Nanobody edits against RNase P component 2

The nanobody covered a helix and its neighbouring loops and strand on RNase P component 2 from unclassified Candidatus Hadarchaeia. The helix presented a tryptophan among polar and charged side chains, and lysines lay around the site. All structures and outcomes described here were predicted by computer, and none was tested in the laboratory.

Target sequence: MRRKRRYIAFEFMGEASKREISWAINHVLHARKMEVDKTMLKLVLYDTDSRRGLLRCGHKQVNEVKAAMLSIKKIGGKEASFVILGVSGTVKAAKRKFLAPA

Starting nanobody: QVQLVESGGGLVQAGGSLRLSCAASERTISDYDMGWFRQAPGKEREFVAAISWSGRYTDYADSVKGRFTISRDNNKNTISLQMNSLKPEDTAVYYCAAGDPEGYYLVPEGYDHWGQGTQVTVSS

Residues are numbered sequentially along each chain, without an antibody numbering scheme. In the starting design, the binder's Asp33 in CDR1, Ala50, Ser52 and Tyr57 in CDR2, and Tyr105 in CDR3 gathered around the target's Trp23. Other CDR3 residues reached the target's Lys18, Arg19, Lys38 and Lys42, while the binder's Asp59 and Asp62 met the target's His30 and Lys33, respectively. Each mutant was made from, and compared with, the current lead, meaning the best design up to that point.

1. Changing tyrosine 105 to glutamate in CDR3 caused a large predicted loss. The tyrosine had rested against the target's Trp23 and Asn26 and hydrogen-bonded to the backbone of its His27. With glutamate, the binder could not be placed reliably. A shorter, charged side chain probably could neither cover the tryptophan nor reach that backbone.

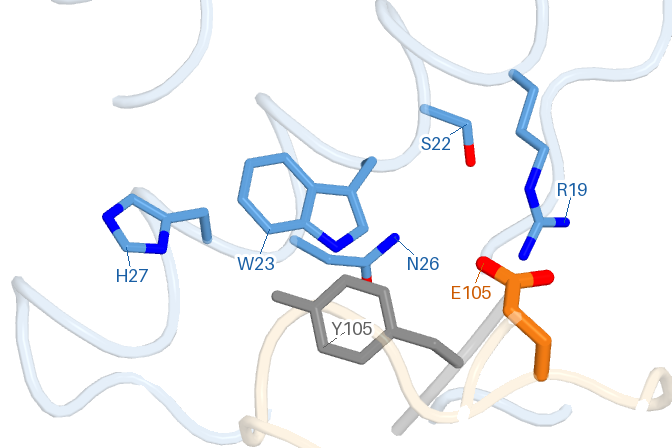
Tyrosine 105 to glutamate, with the old side chain in gray, the new one in orange and target residues including Trp23, Asn26 and His27 in blue. In every panel, a dashed line is a polar contact in that particular model; a bond that most other predictions lack is treated as absent in the text.

2. With tyrosine 57 to isoleucine in CDR2, predicted affinity fell sharply. The ring had lain against the target's Glu20, Trp23 and Gly76, and the mutant had no dependable binding arrangement. Isoleucine is hydrophobic but branches close to the backbone, so it may have lacked the reach and flat face to span those residues.

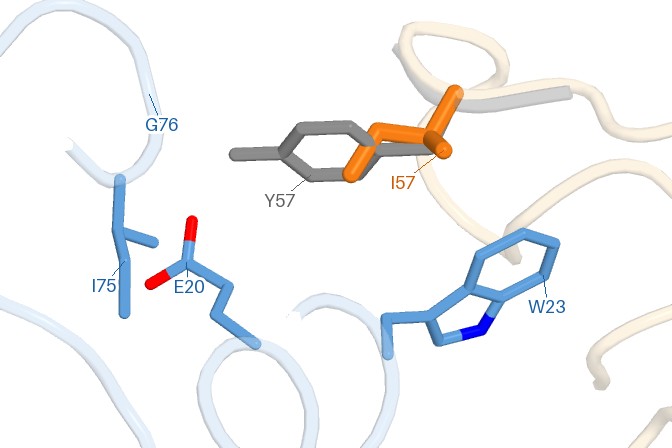
Tyrosine 57 to isoleucine, overlaid on the earlier design's pose, with target Glu20, Trp23, Ile75 and Gly76.

3. The edit of aspartate 33 to asparagine in CDR1 raised predicted affinity. Both side chains touched the target's Trp23, and the binder's Glu102 gained a contact with the target's Arg19. Asparagine keeps nearly the same shape without the charge, which plausibly made it easier to shield from water beside the tryptophan. This mutant became the current lead, and Asn33 was carried forward.

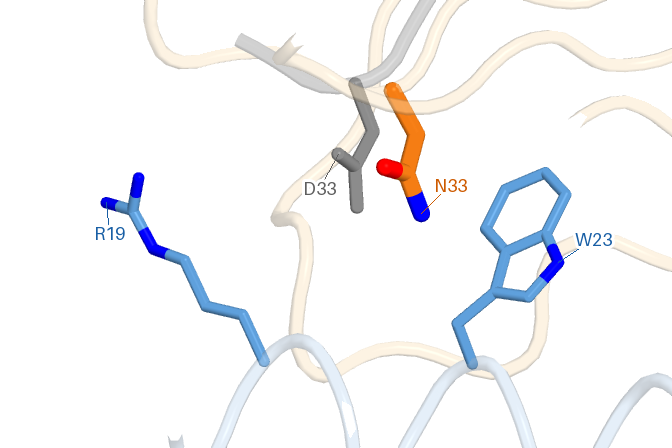
Aspartate 33 to asparagine, with target Arg19 and Trp23.

4. A mutant combining tyrosine 57 to valine in CDR2 with glutamate 109 to aspartate in CDR3 underperformed badly in silico. In the current lead, Tyr57 hydrogen-bonded to the target's Glu20 as well as making its earlier contacts, and the binder's Glu109 leaned on the target's Lys38. No trustworthy complex emerged once both were shortened. The result resembled that of isoleucine at 57, but the two edits' effects could not be separated.

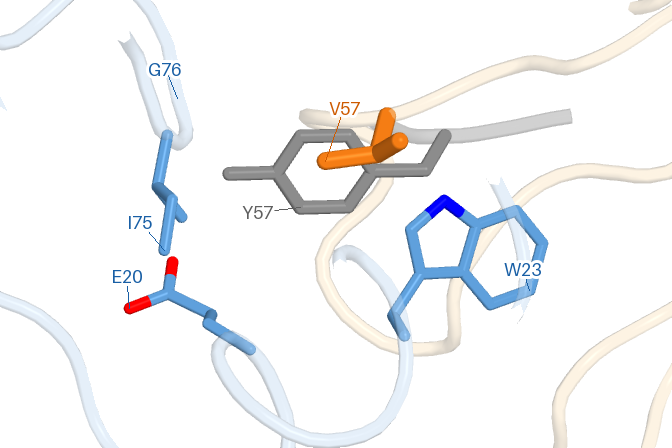
Tyrosine 57 to valine, with target Glu20, Trp23, Ile75 and Gly76.

5. On changing glutamate 102 to tyrosine in CDR3, computed binding went up. Tyrosine gave up a salt bridge to the target's Lys18 but still lay against its Lys18 and Arg19 and kept a backbone hydrogen bond to its Ser22. It added a hydrogen bond to target Arg19 and a backbone-to-backbone bond with target Leu43. The backbones of the binder's Pro101 and Gly103 also bonded to target Ser22 and Asn26, respectively, although binder Arg56 lost its packing against target Gly76 and binder Tyr104 left target Asn26. A ring can rest along the carbon stems of lysine and arginine, and this may have seated the loop better. The current lead now carried Asn33 and Tyr102.

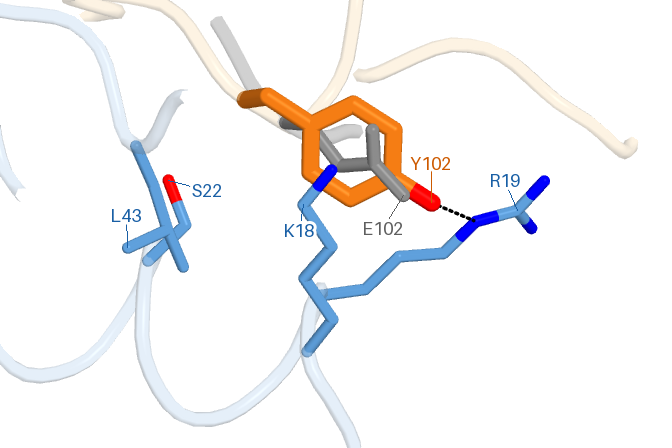
Glutamate 102 to tyrosine, with target Lys18, Arg19, Ser22 and Leu43.

6. Taking tyrosine 102 to arginine produced a large predicted loss. The backbone bonds to the target's Ser22 and Leu43 survived, but the side chain traded contact with target Lys18 and Arg19 for contact with target Lys42, and binder Gly103 lost its bond to target Asn26. The new positive charge sat close to both lysines, making repulsion a likely cause.

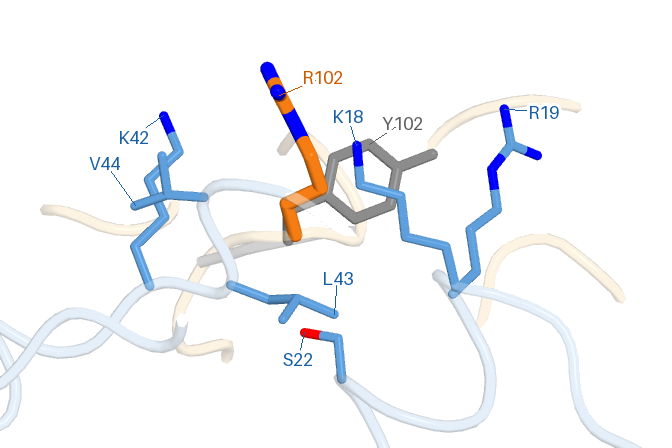
Tyrosine 102 to arginine, with target residues including Lys18, Arg19, Lys42 and Leu43.

7. The mutant with asparagine 33 to lysine was expected to be a weaker binder. Lysine only grazed the target's Trp23, and among several shifts in CDR3, binder Gly103 lost its bond to target Asn26. Since asparagine had outperformed both an acid and a base in silico, the position appeared to suit a compact, neutral side chain.

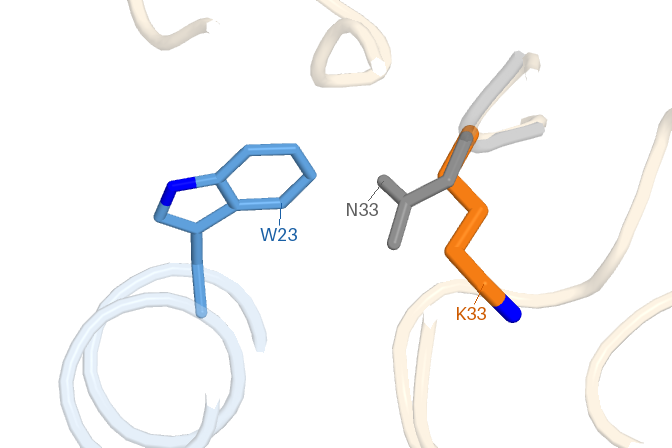
Asparagine 33 to lysine, with target Trp23.

8. After the edit of alanine 50 to glutamate in CDR2, computed binding went down steeply. Alanine's methyl group had touched the target's Trp23, whereas the mutant's placement was too uncertain to interpret. Glutamate probably forced a longer, charged group into a sheltered space beside the ring.

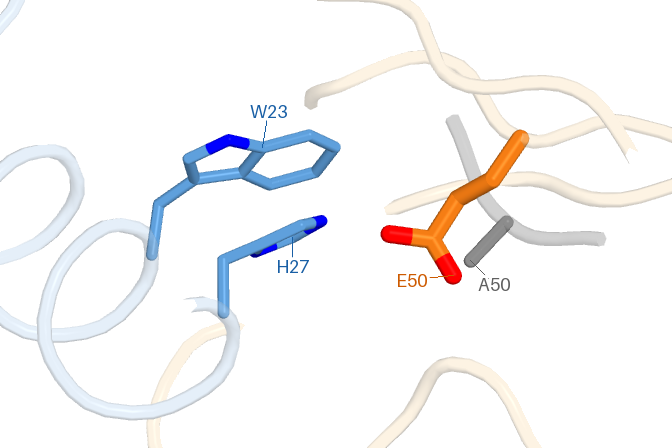
Alanine 50 to glutamate, with target Trp23 and His27.

9. Changing tyrosine 57 to phenylalanine made predicted affinity fall a long way. The ring still met the target's Trp23 and Gly76, but without the hydroxyl it neither hydrogen-bonded to nor touched the target's Glu20. An aromatic ring alone thus seemed insufficient, and tyrosine's polar tip may have suited this partly charged edge of the site.

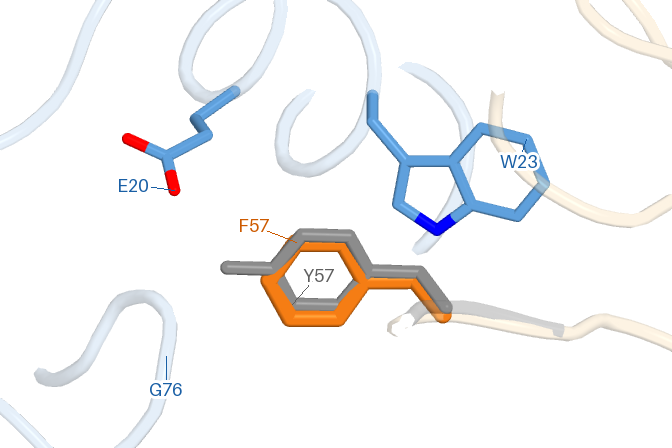
Tyrosine 57 to phenylalanine, with target Glu20, Trp23 and Gly76.

10. The edit of tyrosine 104 to glutamate in CDR3 brought a large predicted loss. Tyrosine had covered the target's Val36, Lys38 and Leu41, while glutamate made only glancing contact with that area. The binder's Pro101, Tyr102 and Gly103 also lost backbone bonds to target Ser22, Leu43 and Asn26, respectively. Despite the nearby lysines, this patch apparently favored a broad nonpolar surface, which may also have steadied the loop.

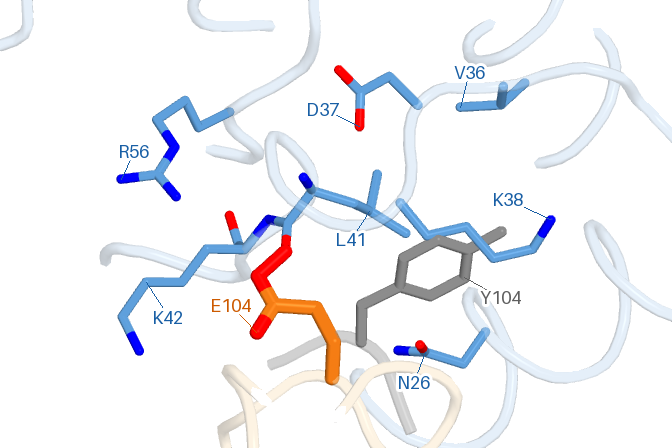
Tyrosine 104 to glutamate, with target residues including Asn26, Val36, Lys38 and Leu41.

11. With aspartate 31 to asparagine in CDR1, predicted affinity stayed about level. A salt bridge with the target's Arg19 became a hydrogen bond to the same residue, suggesting that a neutral polar partner served about as well as a charged one. The current lead kept Asp31.

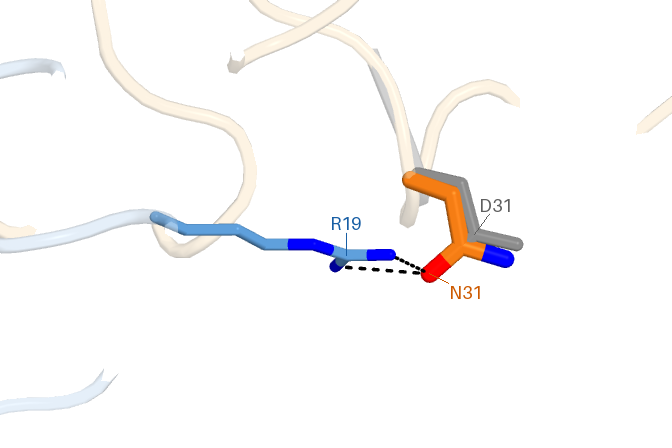
Aspartate 31 to asparagine, with target Arg19.

12. Changing tyrosine 105 to serine sent computed binding far down. The tyrosine had engaged the target's Trp23, Asn26 and His27, and no reliable complex was obtained without it. Serine retains a hydroxyl but holds it near the backbone. Together with the glutamate result, this pointed to a need for the ring's bulk and reach.

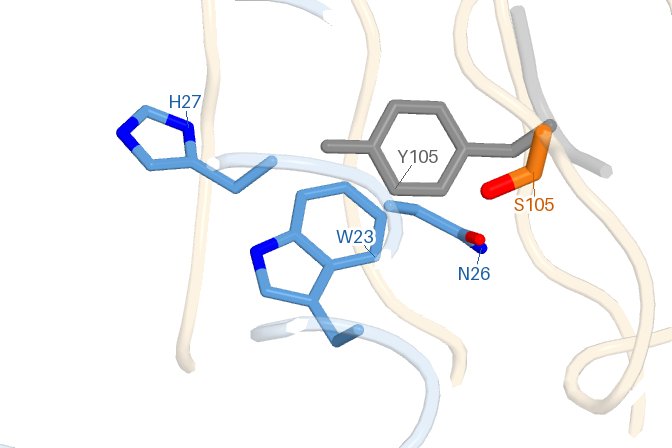
Tyrosine 105 to serine, with target Trp23, Asn26 and His27.

13. The mutant carrying tyrosine 104 to glutamine underperformed in silico. Glutamine hydrogen-bonded to the target's Asn26 and stayed against its Lys38, but no longer covered its Val36 and Leu41. Binder Asp59 and Gly103 lost hydrogen bonds to target His30 and Asn26, respectively. The predicted loss was smaller than with glutamate, perhaps because glutamine is uncharged, yet neither replaced the ring's packing.

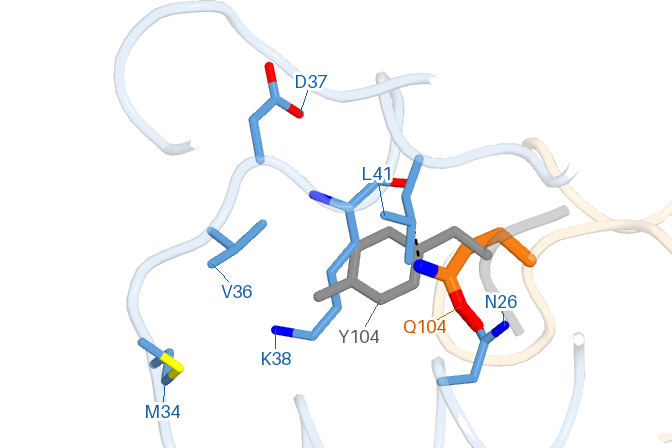
Tyrosine 104 to glutamine, with target residues including Asn26, Val36, Lys38 and Leu41.

14. With serine 52 to asparagine in CDR2, the design was expected to be a much weaker binder. Either residue touched the target's Trp23, but the target's Glu20 lost its salt bridge with binder Arg56 and its hydrogen bond and packing with binder Tyr57. In this setting, the larger side chain may have nudged its CDR2 neighbours out of position.

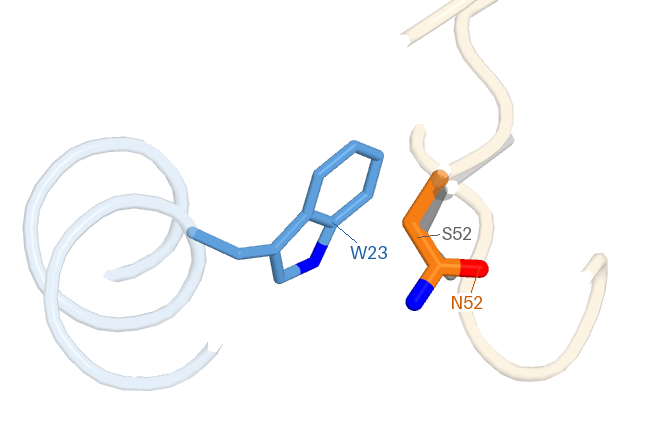
Serine 52 to asparagine, with target Trp23.

15. Pairing tyrosine 57 to valine in CDR2 with valine 107 to glutamine in CDR3 gave a large predicted loss. The tyrosine had spanned the target's Glu20, Trp23 and Gly76, and Val107 had touched the target's Lys38. The mutant could not be positioned with confidence. Losing the tyrosine was a plausible cause, given the other edits at 57, but the effect of Gln107 remained unknown.

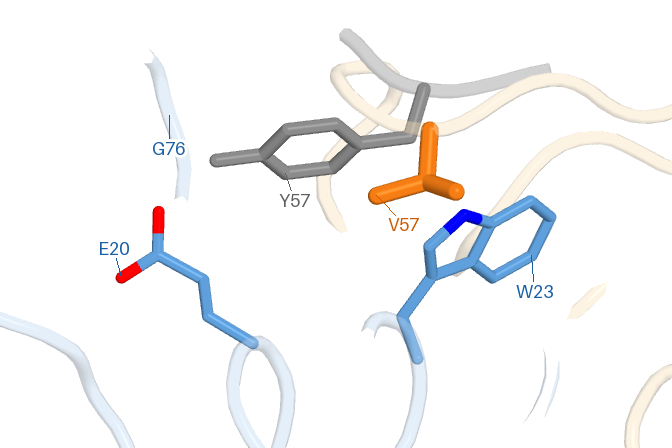
Tyrosine 57 to valine, overlaid on the earlier design's pose, with target Glu20, Trp23 and Gly76.

16. On changing aspartate 59 to histidine in CDR2, predicted affinity fell steeply. Aspartate had hydrogen-bonded to the target's His27 and His30, and the mutant yielded no convincing arrangement. A small carboxylate can accept bonds from both histidines, whereas another imidazole ring probably fitted poorly between them.

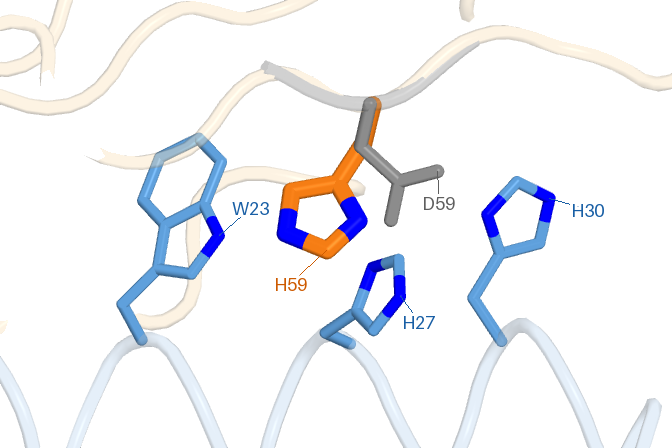
Aspartate 59 to histidine, overlaid on the earlier design's pose, with target Trp23, His27 and His30.

17. A mutant combining alanine 50 to valine with serine 52 to asparagine, both in CDR2, outperformed the current lead in silico. Both positions still touched the target's Trp23, and the binder's Trp53 now joined them. Binder Arg56 and Tyr57 lost their contacts with target Glu20, just as in mutant 14, so those losses alone could not explain that earlier result. Valine was the only difference between the two mutants, and it turned a large predicted loss into a gain, possibly by filling space beside the target's tryptophan. It was never tried alone, so whether Asn52 helped or was merely tolerated remained open. Both edits were kept.

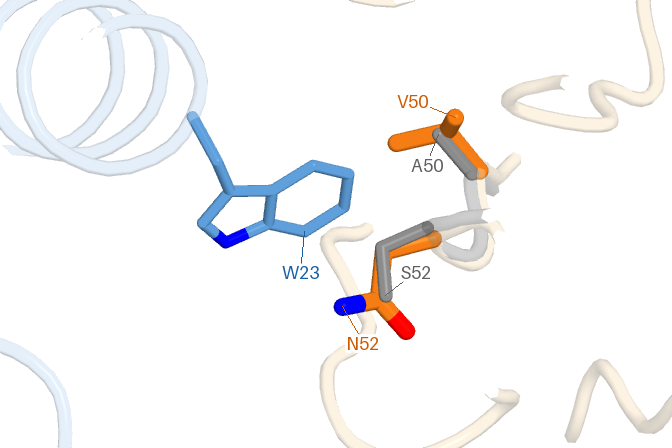
Alanine 50 to valine and serine 52 to asparagine, with target Trp23.

The best design overall was mutant 17, which carried Asn33, Val50, Asn52 and Tyr102. It was expected to be a much stronger binder than the starting nanobody, and its interface was modelled with confidence.

Final nanobody: QVQLVESGGGLVQAGGSLRLSCAASERTISDYNMGWFRQAPGKEREFVAVINWSGRYTDYADSVKGRFTISRDNNKNTISLQMNSLKPEDTAVYYCAAGDPYGYYLVPEGYDHWGQGTQVTVSS

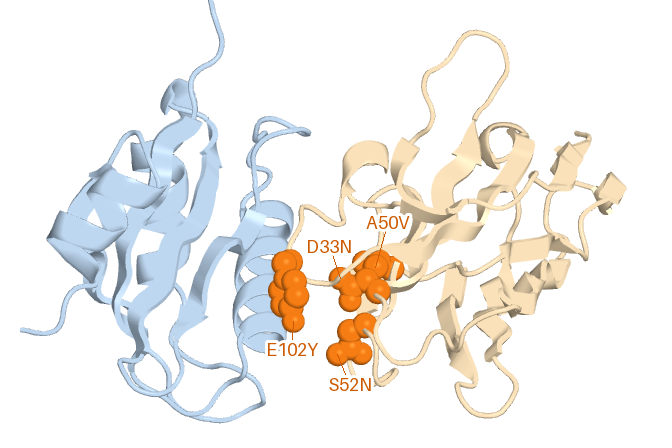
The whole final complex, with the target in pale blue, the binder in pale orange and the side chains that differ from the start as orange spheres.

The predictions favored a binder that enclosed the target's Trp23 in uncharged side chains: a compact amide at 33, valine at 50 together with asparagine at 52, and tyrosines at 57 and 105. Even phenylalanine did not stand in for the binder's Tyr57. In CDR3 they favored tyrosine at 102, along the target's Lys18 and Arg19, and at 104, over its Val36, Lys38 and Leu41, with the loop's backbone bonded to target Ser22, Asn26 and Leu43. Aspartate was preferred at binder position 59, facing the target's histidines, while position 31 accepted either aspartate or asparagine. They disfavored charge at binder positions 33, 50 and 105 beside the tryptophan, a positive side chain at 102 among the lysines, histidine at 59, asparagine at 52 without valine at 50, and smaller replacements for the tyrosines at 57, 104 and 105.